Scientist: The binder covers a largely helical surface of an archaeal DUF86 domain-containing protein, where hydrophobic side chains lie among charged ones, mostly acidic, beside a loop.

The target is: MKADRERLAKIIGDIEKYFADLEVLDLRRQDLSEKRNFYAASMLLFSLLNRMIDLGEELVFMKKLSIPDSYKMIFTLLARGKIISQSQATKLIDLVHARNLLAHEYQDFGEEEVWEILQQVVVIKEFVDSAKNIIKSHKE

The starting nanobody is: EVQLQASGGGLVQAGGSLRLSCAASRSLLLTLLMGWYRQAPGKQRELVASIANDGTTNYPDSVKGRFAISRDNAENTVYLQMNSLKPEDTAVYYCNTILLSNREFWGQGTQVTVSS

Structure prediction before any mutation:
């Protein structure tokens, strides 16, 4: 109950910190050709996407939904439980795929893929805002 | 860290039009919301238009149908088209941005004066 809210607040705070770190980089597409920008963006995106998954797992637990057997199932369960919309779930599942691609850095994953993920991170902010409202309205 | 430069204000006759511009010093990529607010002397600052990352707009009833907000991500600029201006629209107009991190930044105001 209180410990769950504190854990959720920590996860949300970390997401907002990673957003702030990305904003400090002030990246344009051409900036990704510099290795220090590419690796900084990649690391921040990986961290951000992992916290997105962590937030989803905590919401599944708080709402006493089924145990997910994959990161994608987390967001499927949240949509089935009407915690998020189906449209939100689809976008978040696409980002789970992006997280998996980042984890396998030796594949053909480069500047264009990082840039594409950067353009999609707003959906994480929308998810965080939804989570804040769910947490605020949650009764123990 | 984000500097916003508002411009395009001036003196205009009632019924006229103006277009305000808000140029950002940084990419609009990681913005949640861009907005225009106004403040007349002795009054509280009030929202007149907002535009979200996905292009969704919002207007209070006092300007709905007369004002239109738009954004140009390639130019890192947000615009406010103001039509059918009234003396009551006289105010200093400010733009702001809210980033994905929830940090908020404000531009310097631009004066709009609508004469009867």
């Amino acid at each position: 109950m209180k410990a769950d809210r504190e854990r959720l607040a920590k996860i949300i705070g970390d997401i907002e910190k990673y957003f702030a770190d990305l904003e400090v980089l002030d990246l344009r597409r051409q900036d990704l050709s510099e290795k220090r920008n590419f690796y900084a963006a990649s690391m921040l995106l990986f961290s951000l996407l992992n916290r997105m998954i962590d937030l989803g797992e905590e919401l599944v637990f708080m709402k006493k939904l089924s145990i997910p057997d994959s990161y994608k199932m987390i967001f499927t369960l949240l949509a089935r439980g009407k915690i998020i919309s189906q449209s939100q779930a689809t976008k978040l599942i696409d980002l789970v795929h992006a997280r998996n691609l980042l984890a396998h850095e030796y594949q053909d994953f480069g500047e264009e893929e990082v840039w594409e993920i950067l353009q999609q991170v707003v959906v994480i902010k929308e998810f965080v805002d939804s989570a804040k409202n769910i947490i605020k309205s949650h009764k123990e | 860290e984000v500097q916003l430069q508002a411009s395009g204000g001036g003196l205009v006759q009632a019924g006229g039009s103006l277009r305000l511009s808000c140029a950002a010093s940084r990419s609009l990529l990681l913005t949640l919301l861009m907005g225009w607010y106004r403040q007349a002397p002795g009054k509280q600052r009030e929202l007149v238009a907002s535009i979200a990352n996905d292009g969704t707009t919002n207007y209070p009833d006092s300007v709905k149908g007369r004002f239109a907000i738009s954004r140009d991500n390639a130019e890192n600029t947000v615009y406010l088209q103001m039509n059918s201006l009234k003396p009551e629209d006289t105010a200093v107009y400010y733009c702001n941005t809210i980033l994905l991190s929830n940090r908020e930044f404000w531009g310097q105001g631009t004066q709009v004066t609508v004469s009867s």

Colleague: All the structures and binding effects we discuss are computed, not measured. Numbering runs sequentially along each chain, with no antibody scheme. Each trial mutates the parent, the best binder so far, and the contact partners we name belong to the target.

Scientist: The binder's Arg26, in CDR1, packs against Asp26, forms a salt bridge with it and hydrogen-bonds to the Glu23 backbone. Does Arg26Tyr weaken or strengthen the grip?

Colleague: It weakens the predicted grip, and no reliable pose emerges. Tyrosine probably cannot replace a flexible, positive side chain on this acidic patch.

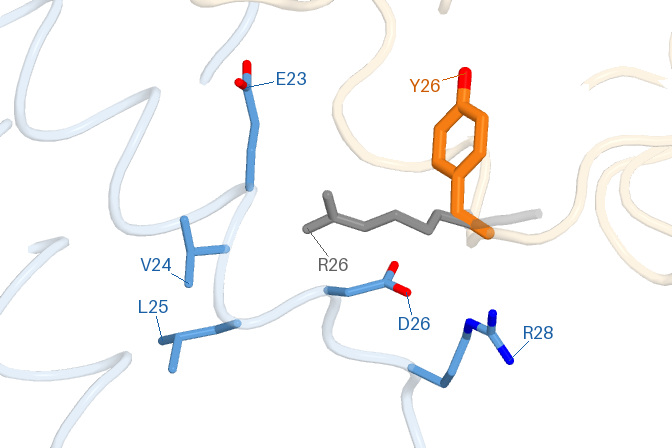
Arg26Tyr near the target's Glu23 and Asp26, with the old side chain gray, the new one orange and target residues blue. Only one of the repeated predictions is pictured each time, with dashes for its possible hydrogen bonds; some don't hold up in repeat predictions, and the text doesn't count them.

Scientist: Leu29 lies against Trp115, Leu118 and Gln119. Leu100, in CDR3, touches Phe19, Val121, Val122 and Lys125, and its backbone hydrogen-bonds to Glu23. Does Leu29Gln/Leu100Met raise, lower or preserve binding?

Colleague: It lowers predicted binding sharply, leaving the placement uncertain. Glutamine brings polarity to a greasy patch and methionine lacks leucine's branch, so either could be responsible.

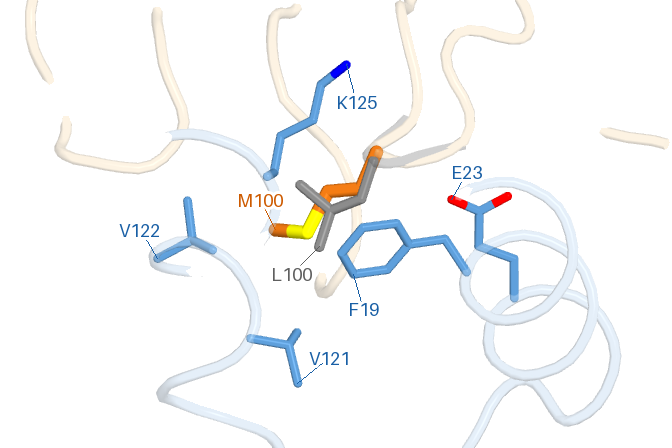
Leu100Met with the target's Phe19, Glu23, Val121, Val122 and Lys125.

Scientist: Arg103 makes a salt bridge with Glu23. Changing it along with that same Leu100, how does Leu100Trp/Arg103Ile stack up against the parent?

Colleague: Far behind in the predictions, with no trustworthy pose. Tryptophan may be too bulky, and isoleucine cannot pair with an acid, but their effects are not separable.

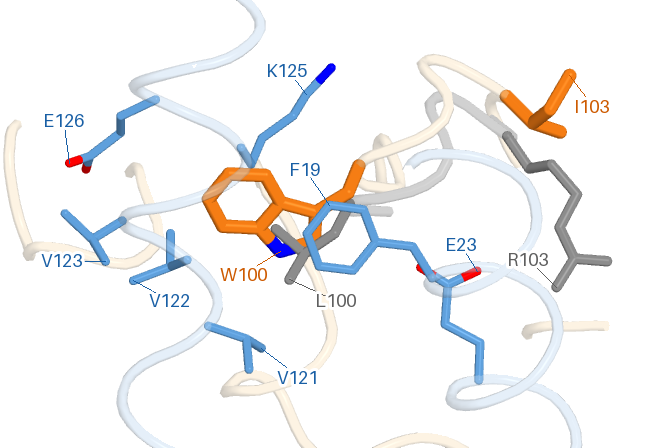
Leu100Trp/Arg103Ile, overlaid on the parent's pose, near the target's Phe19, Glu23 and Val122.

Scientist: Ser27 hydrogen-bonds through its backbone to Asp26. If I introduce Ser27Leu/Leu100Phe, again replacing the leucine by Phe19, does binding go down?

Colleague: Yes, predicted binding drops steeply, and the docking is unresolved. A ring may crowd position 100, though the larger residue at 27 could also disturb CDR1.

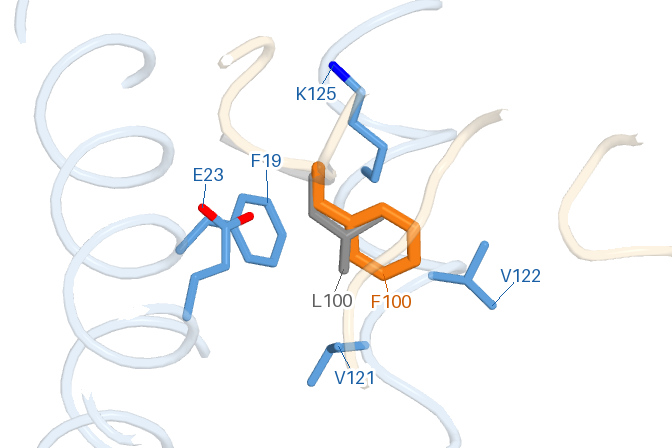
Leu100Phe amid the target's Phe19, Val121, Val122 and Lys125.

Scientist: Back to Leu29, against Trp115 and Leu118. Does Leu29Ala alone make the association less stable?

Colleague: Yes, it is predicted to be much less stable, with no dependable pose. A methyl group presumably covers too little of that hydrophobic patch.

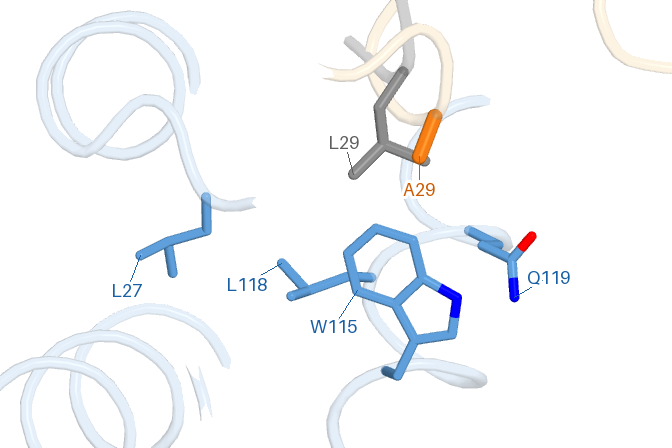
Leu29Ala facing the target's Trp115, Leu118 and Gln119.

Scientist: Ser101 rests on Phe19 and Ala20 and hydrogen-bonds to Glu23 through both backbone and side chain. With Leu29 on the Trp115 patch changed too, does Leu29Val/Ser101Gly weaken or strengthen the grip?

Colleague: It greatly weakens the modelled grip, and the binder has no clear placement. Valine shortens the reach, while glycine removes a hydroxyl and may loosen CDR3. Both could contribute.

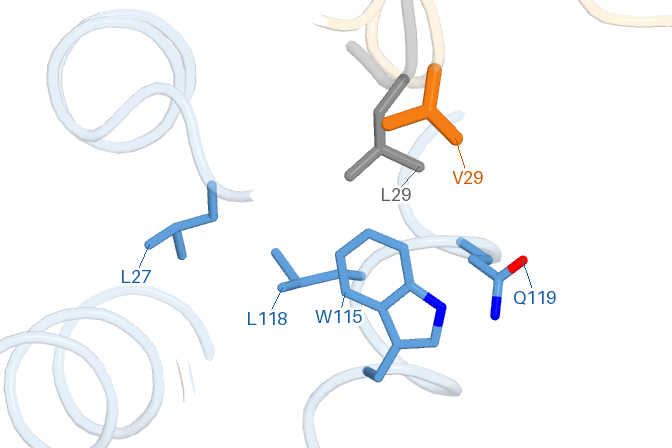
Leu29Val, overlaid on the parent's pose, by the target's Trp115, Leu118 and Gln119.

Scientist: Take that Glu23-bonded serine alone. Does Ser101Asn raise, lower or preserve binding?

Colleague: It lowers computed binding substantially, with no convincing pose. Asparagine can hydrogen-bond too, but the space by Phe19 and Ala20 may only suit something smaller.

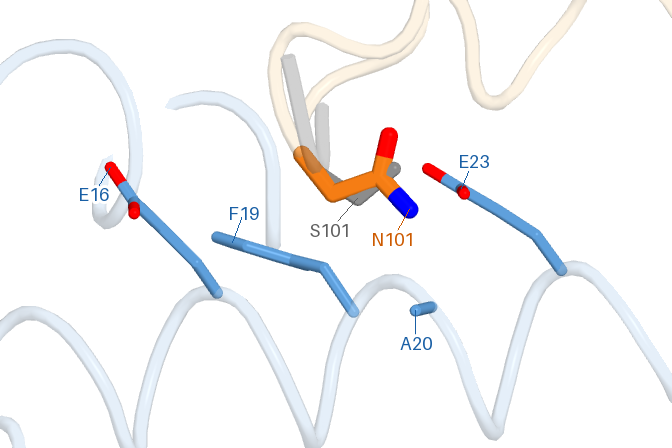
Ser101Asn, overlaid on the parent's pose, near the target's Phe19, Ala20 and Glu23.

Scientist: How does Arg26Ile, replacing the arginine that engages Glu23 and Asp26, compare with the parent?

Colleague: It is predicted to trail far behind, without a settled pose. Like tyrosine, isoleucine lacks the positive charge, and it has no side-chain hydrogen-bond donor either, which likely suits this spot poorly.

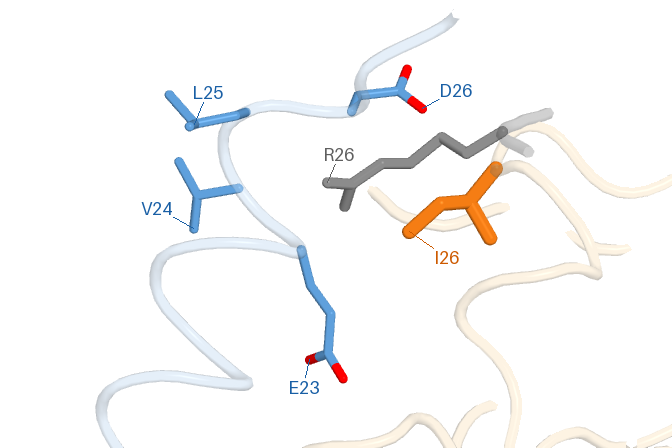
Arg26Ile, overlaid on the parent's pose, beside the target's Glu23 and Asp26.

Scientist: If I introduce Leu29Thr, where leucine meets Trp115, Leu118 and Gln119, does binding go down?

Colleague: Yes, predicted binding drops, though less than with alanine, and the pose is again uncertain. Both substitutions suggest that this patch needs leucine's hydrophobic reach.

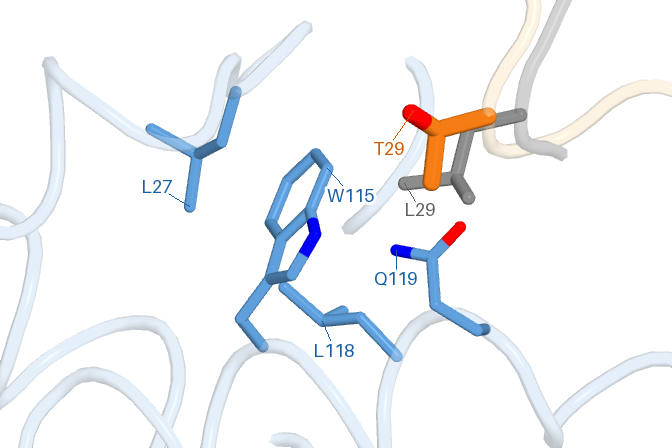
Leu29Thr opposite the target's Trp115, Leu118 and Gln119.

Scientist: Does Leu100Ile, at the leucine among Phe19, Val121, Val122 and Lys125, make the association less stable?

Colleague: No, it is predicted to become more stable, and this becomes the parent. Isoleucine keeps Phe19, Val122 and Lys125 but loses Val121 and the backbone bond to Glu23. The binder's Leu99 and Ser101 also lose packing. In CDR1, Ser25 gains a backbone hydrogen bond to Arg28, while Ser27 packs against Asp26 and bonds to the backbone of the target's Leu27. A small shift toward the target's loop may explain the gain, since the local contacts do not.

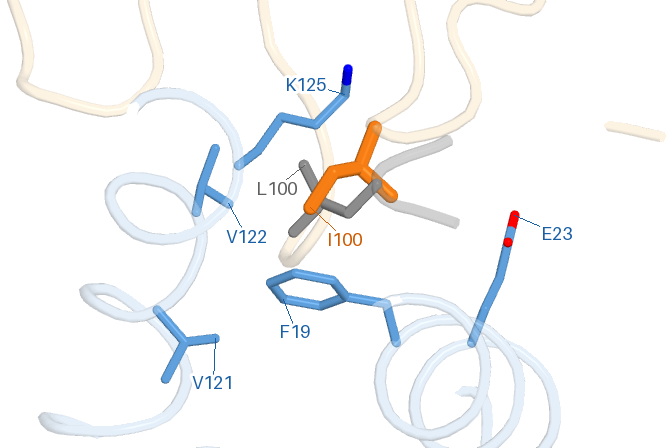
Leu100Ile with the target's Phe19, Glu23, Val121, Val122 and Lys125.

Scientist: In this parent, Leu99 only grazes Glu23. Does Leu99Asp weaken or strengthen the grip?

Colleague: It weakens the predicted grip severely, and no reliable pose remains. Even a marginal position can matter, probably because this mutation places one negative charge beside another.

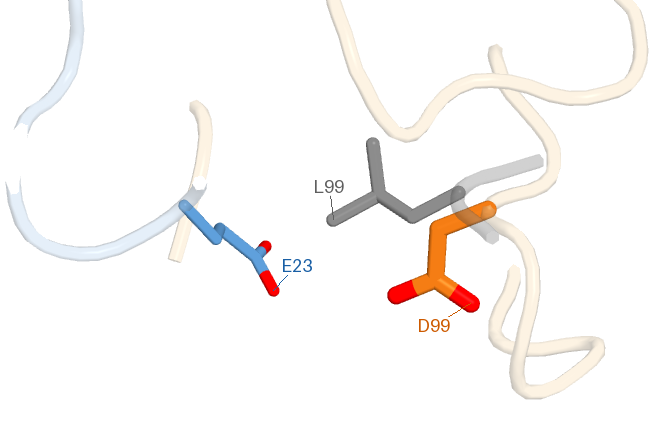
Leu99Asp, overlaid on the parent's pose, next to the target's Glu23.

Scientist: Thr31 just brushes Val122, and Leu32 leans on Lys125. Does Thr31Ile/Leu32Gln raise, lower or preserve binding?

Colleague: It lowers modelled binding a great deal, leaving the arrangement unclear. Glutamine may pack poorly on lysine's hydrocarbon stem, or isoleucine may upset CDR1. The pair cannot tell us which.

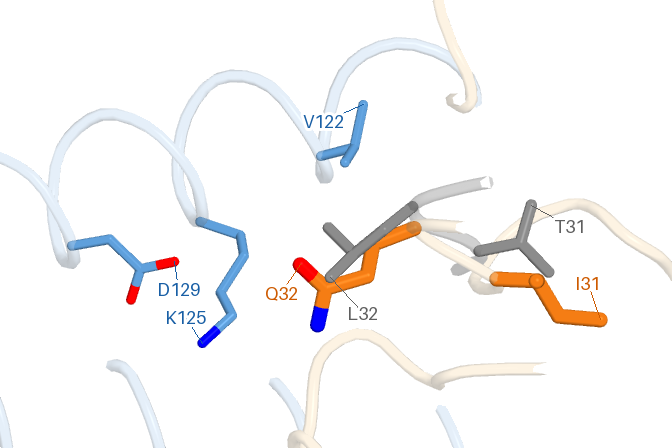
Thr31Ile/Leu32Gln near the target's Val122, Lys125 and Asp129.

Scientist: Ile100 touches Phe19, Val122 and Lys125, while Asn102 now hardly reaches Lys125. How does Ile100Leu/Asn102Ser stack up against the parent?

Colleague: Ahead in the predictions, so it is the new parent. Leu100 recovers Val121 and its backbone bond to Glu23, and Ser102 hydrogen-bonds to Glu16 and Lys125. Leu99 and Ser101 regain their packing, while CDR1 loses the Ser25 bond, the Ser27 packing and the Arg26 salt bridge.

Only Asn102Ser separates this design from the start, which it also outranks, so serine earns the credit for that difference. Asparagine originally had the same partners, so perhaps the smaller residue reaches them with less strain.

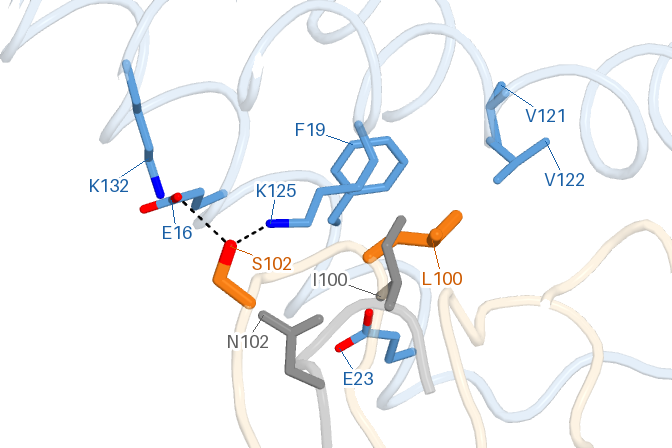
Ile100Leu/Asn102Ser with the target's Glu16, Phe19, Glu23 and Lys125.

Scientist: Ser101 is again against Phe19 and Ala20, bonded to Glu23. If I introduce Ser101Asp, does binding go down?

Colleague: Yes, computed binding falls a long way, with no credible pose. Aspartate shares asparagine's extra bulk and replaces a hydrogen-bond donor with a charge likely to repel Glu23.

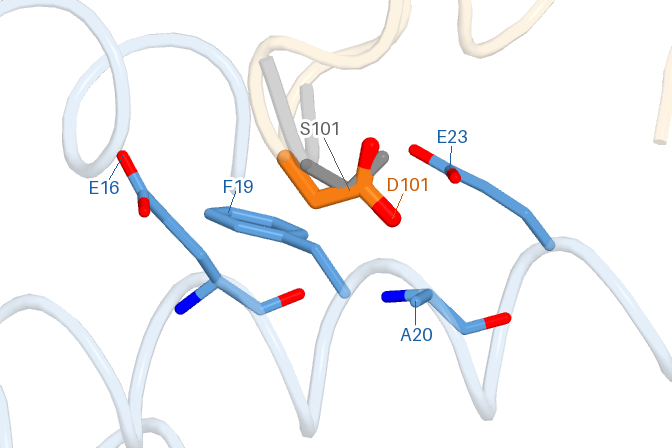
Ser101Asp, overlaid on the parent's pose, by the target's Glu16, Phe19, Ala20 and Glu23.

Scientist: Leu32 still leans on Lys125. Does Leu32Tyr make the association less stable?

Colleague: No, the predicted association becomes more stable, and tyrosine is carried forward. It keeps Lys125 and adds Val122. The broad ring plausibly covers both the lysine stem and the valine, with a hydroxyl that tolerates the polar surroundings.

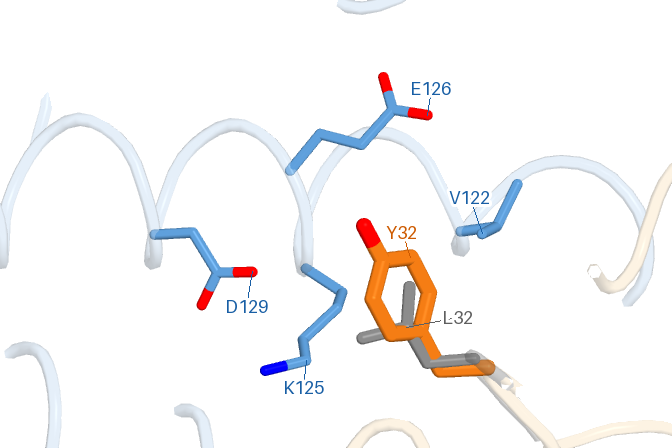
Leu32Tyr near the target's Val122, Lys125, Glu126 and Asp129.

Scientist: Leu30 sits against Leu22 and Glu23, and Leu99 against Glu23. Does Leu30Phe/Leu99Lys weaken or strengthen the grip?

Colleague: It weakens the predicted grip considerably. Phe30 keeps both partners and adds Leu118, while Lys99 touches Glu23 without forming a salt bridge. The contacts do not explain the loss. The ring might fit awkwardly, or lysine might pay for being partly buried.

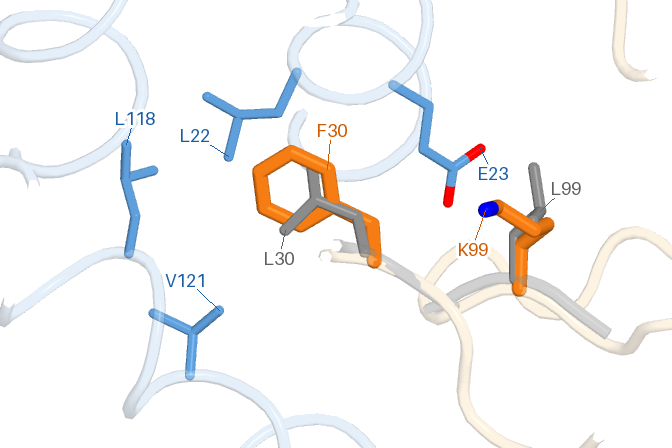
Leu30Phe/Leu99Lys with the target's Leu22, Glu23, Leu118 and Val121.

Scientist: Now pair Leu30, by Leu22 and Glu23, with Leu100 in its cluster of Phe19, the valines and Lys125. Does Leu30Phe/Leu100Thr raise, lower or preserve binding?

Colleague: It lowers predicted binding. Phe30 touches the same residues as leucine, and Thr100 adds a side-chain hydrogen bond to Glu23 but loses Val121. Elsewhere, Leu29 gains Gln119 and Arg103 loses Ala20. The new bond may not repay the lost hydrophobic burial, though phenylalanine could also be responsible.

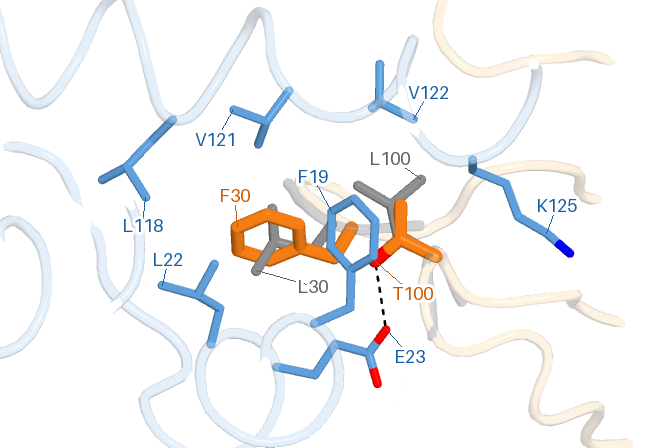
Leu30Phe/Leu100Thr among the target's Phe19, Leu22, Glu23 and Val121.

Scientist: Ser27 has its backbone bond to Asp26, and Leu30 its contacts with Leu22 and Glu23. How does Ser27Val/Leu30Phe compare with the parent?

Colleague: It is predicted to fall far behind. Val27 keeps the backbone bond and touches Arg28, and Phe30 adds Leu118. Arg26 regains its salt bridge but loses its bond to the Glu23 backbone, and Arg103 loses Ala20. The added bulk may displace CDR1. Every variant with Phe30 does worse, but that mutation never appears alone.

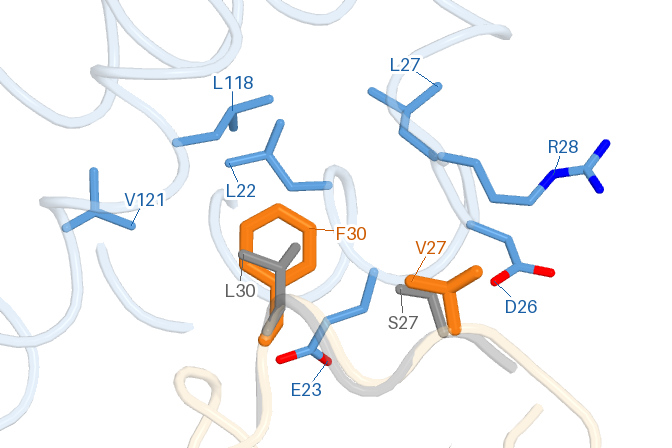
Ser27Val/Leu30Phe by the target's Leu22, Glu23, Asp26, Arg28 and Leu118.

Scientist: Which design is best overall?

Colleague: The one carrying Leu32Tyr/Asn102Ser. It is predicted to bind far better than the start, with a confidently modelled interface.

Its sequence is: EVQLQASGGGLVQAGGSLRLSCAASRSLLLTYLMGWYRQAPGKQRELVASIANDGTTNYPDSVKGRFAISRDNAENTVYLQMNSLKPEDTAVYYCNTILLSSREFWGQGTQVTVSS

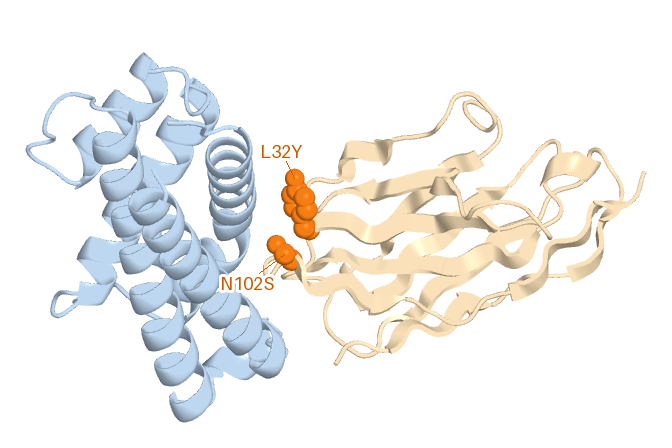
The final complex, with the target pale blue, the binder pale orange and the side chains that differ from the start as orange spheres.

Scientist: So what does this target want from a binder?

Colleague: The predictions favor aliphatic side chains on its hydrophobic patches: leucine at binder position 29 against Trp115 and Leu118, and leucine or isoleucine at 100 against Phe19 and Val122. Tyrosine is favored at 32, spanning Val122 and Lys125. On the polar side, they favor small hydroxyl residues, with Ser101 bonding to Glu23 and Ser102 to Glu16 and Lys125. Arg26 is worth keeping near Glu23 and Asp26, and the best design also retains Leu30 against Leu22 and the Arg103 salt bridge to Glu23.

They argue against acids at 99 or 101 beside Glu23, shorter residues at 29, larger ones at 101, and tyrosine or isoleucine at 26. Rings at 30 or 100 and extra bulk at 27 look unfavorable too, though that evidence comes only from paired mutations. On this surface, added contacts do not by themselves mean better predicted binding.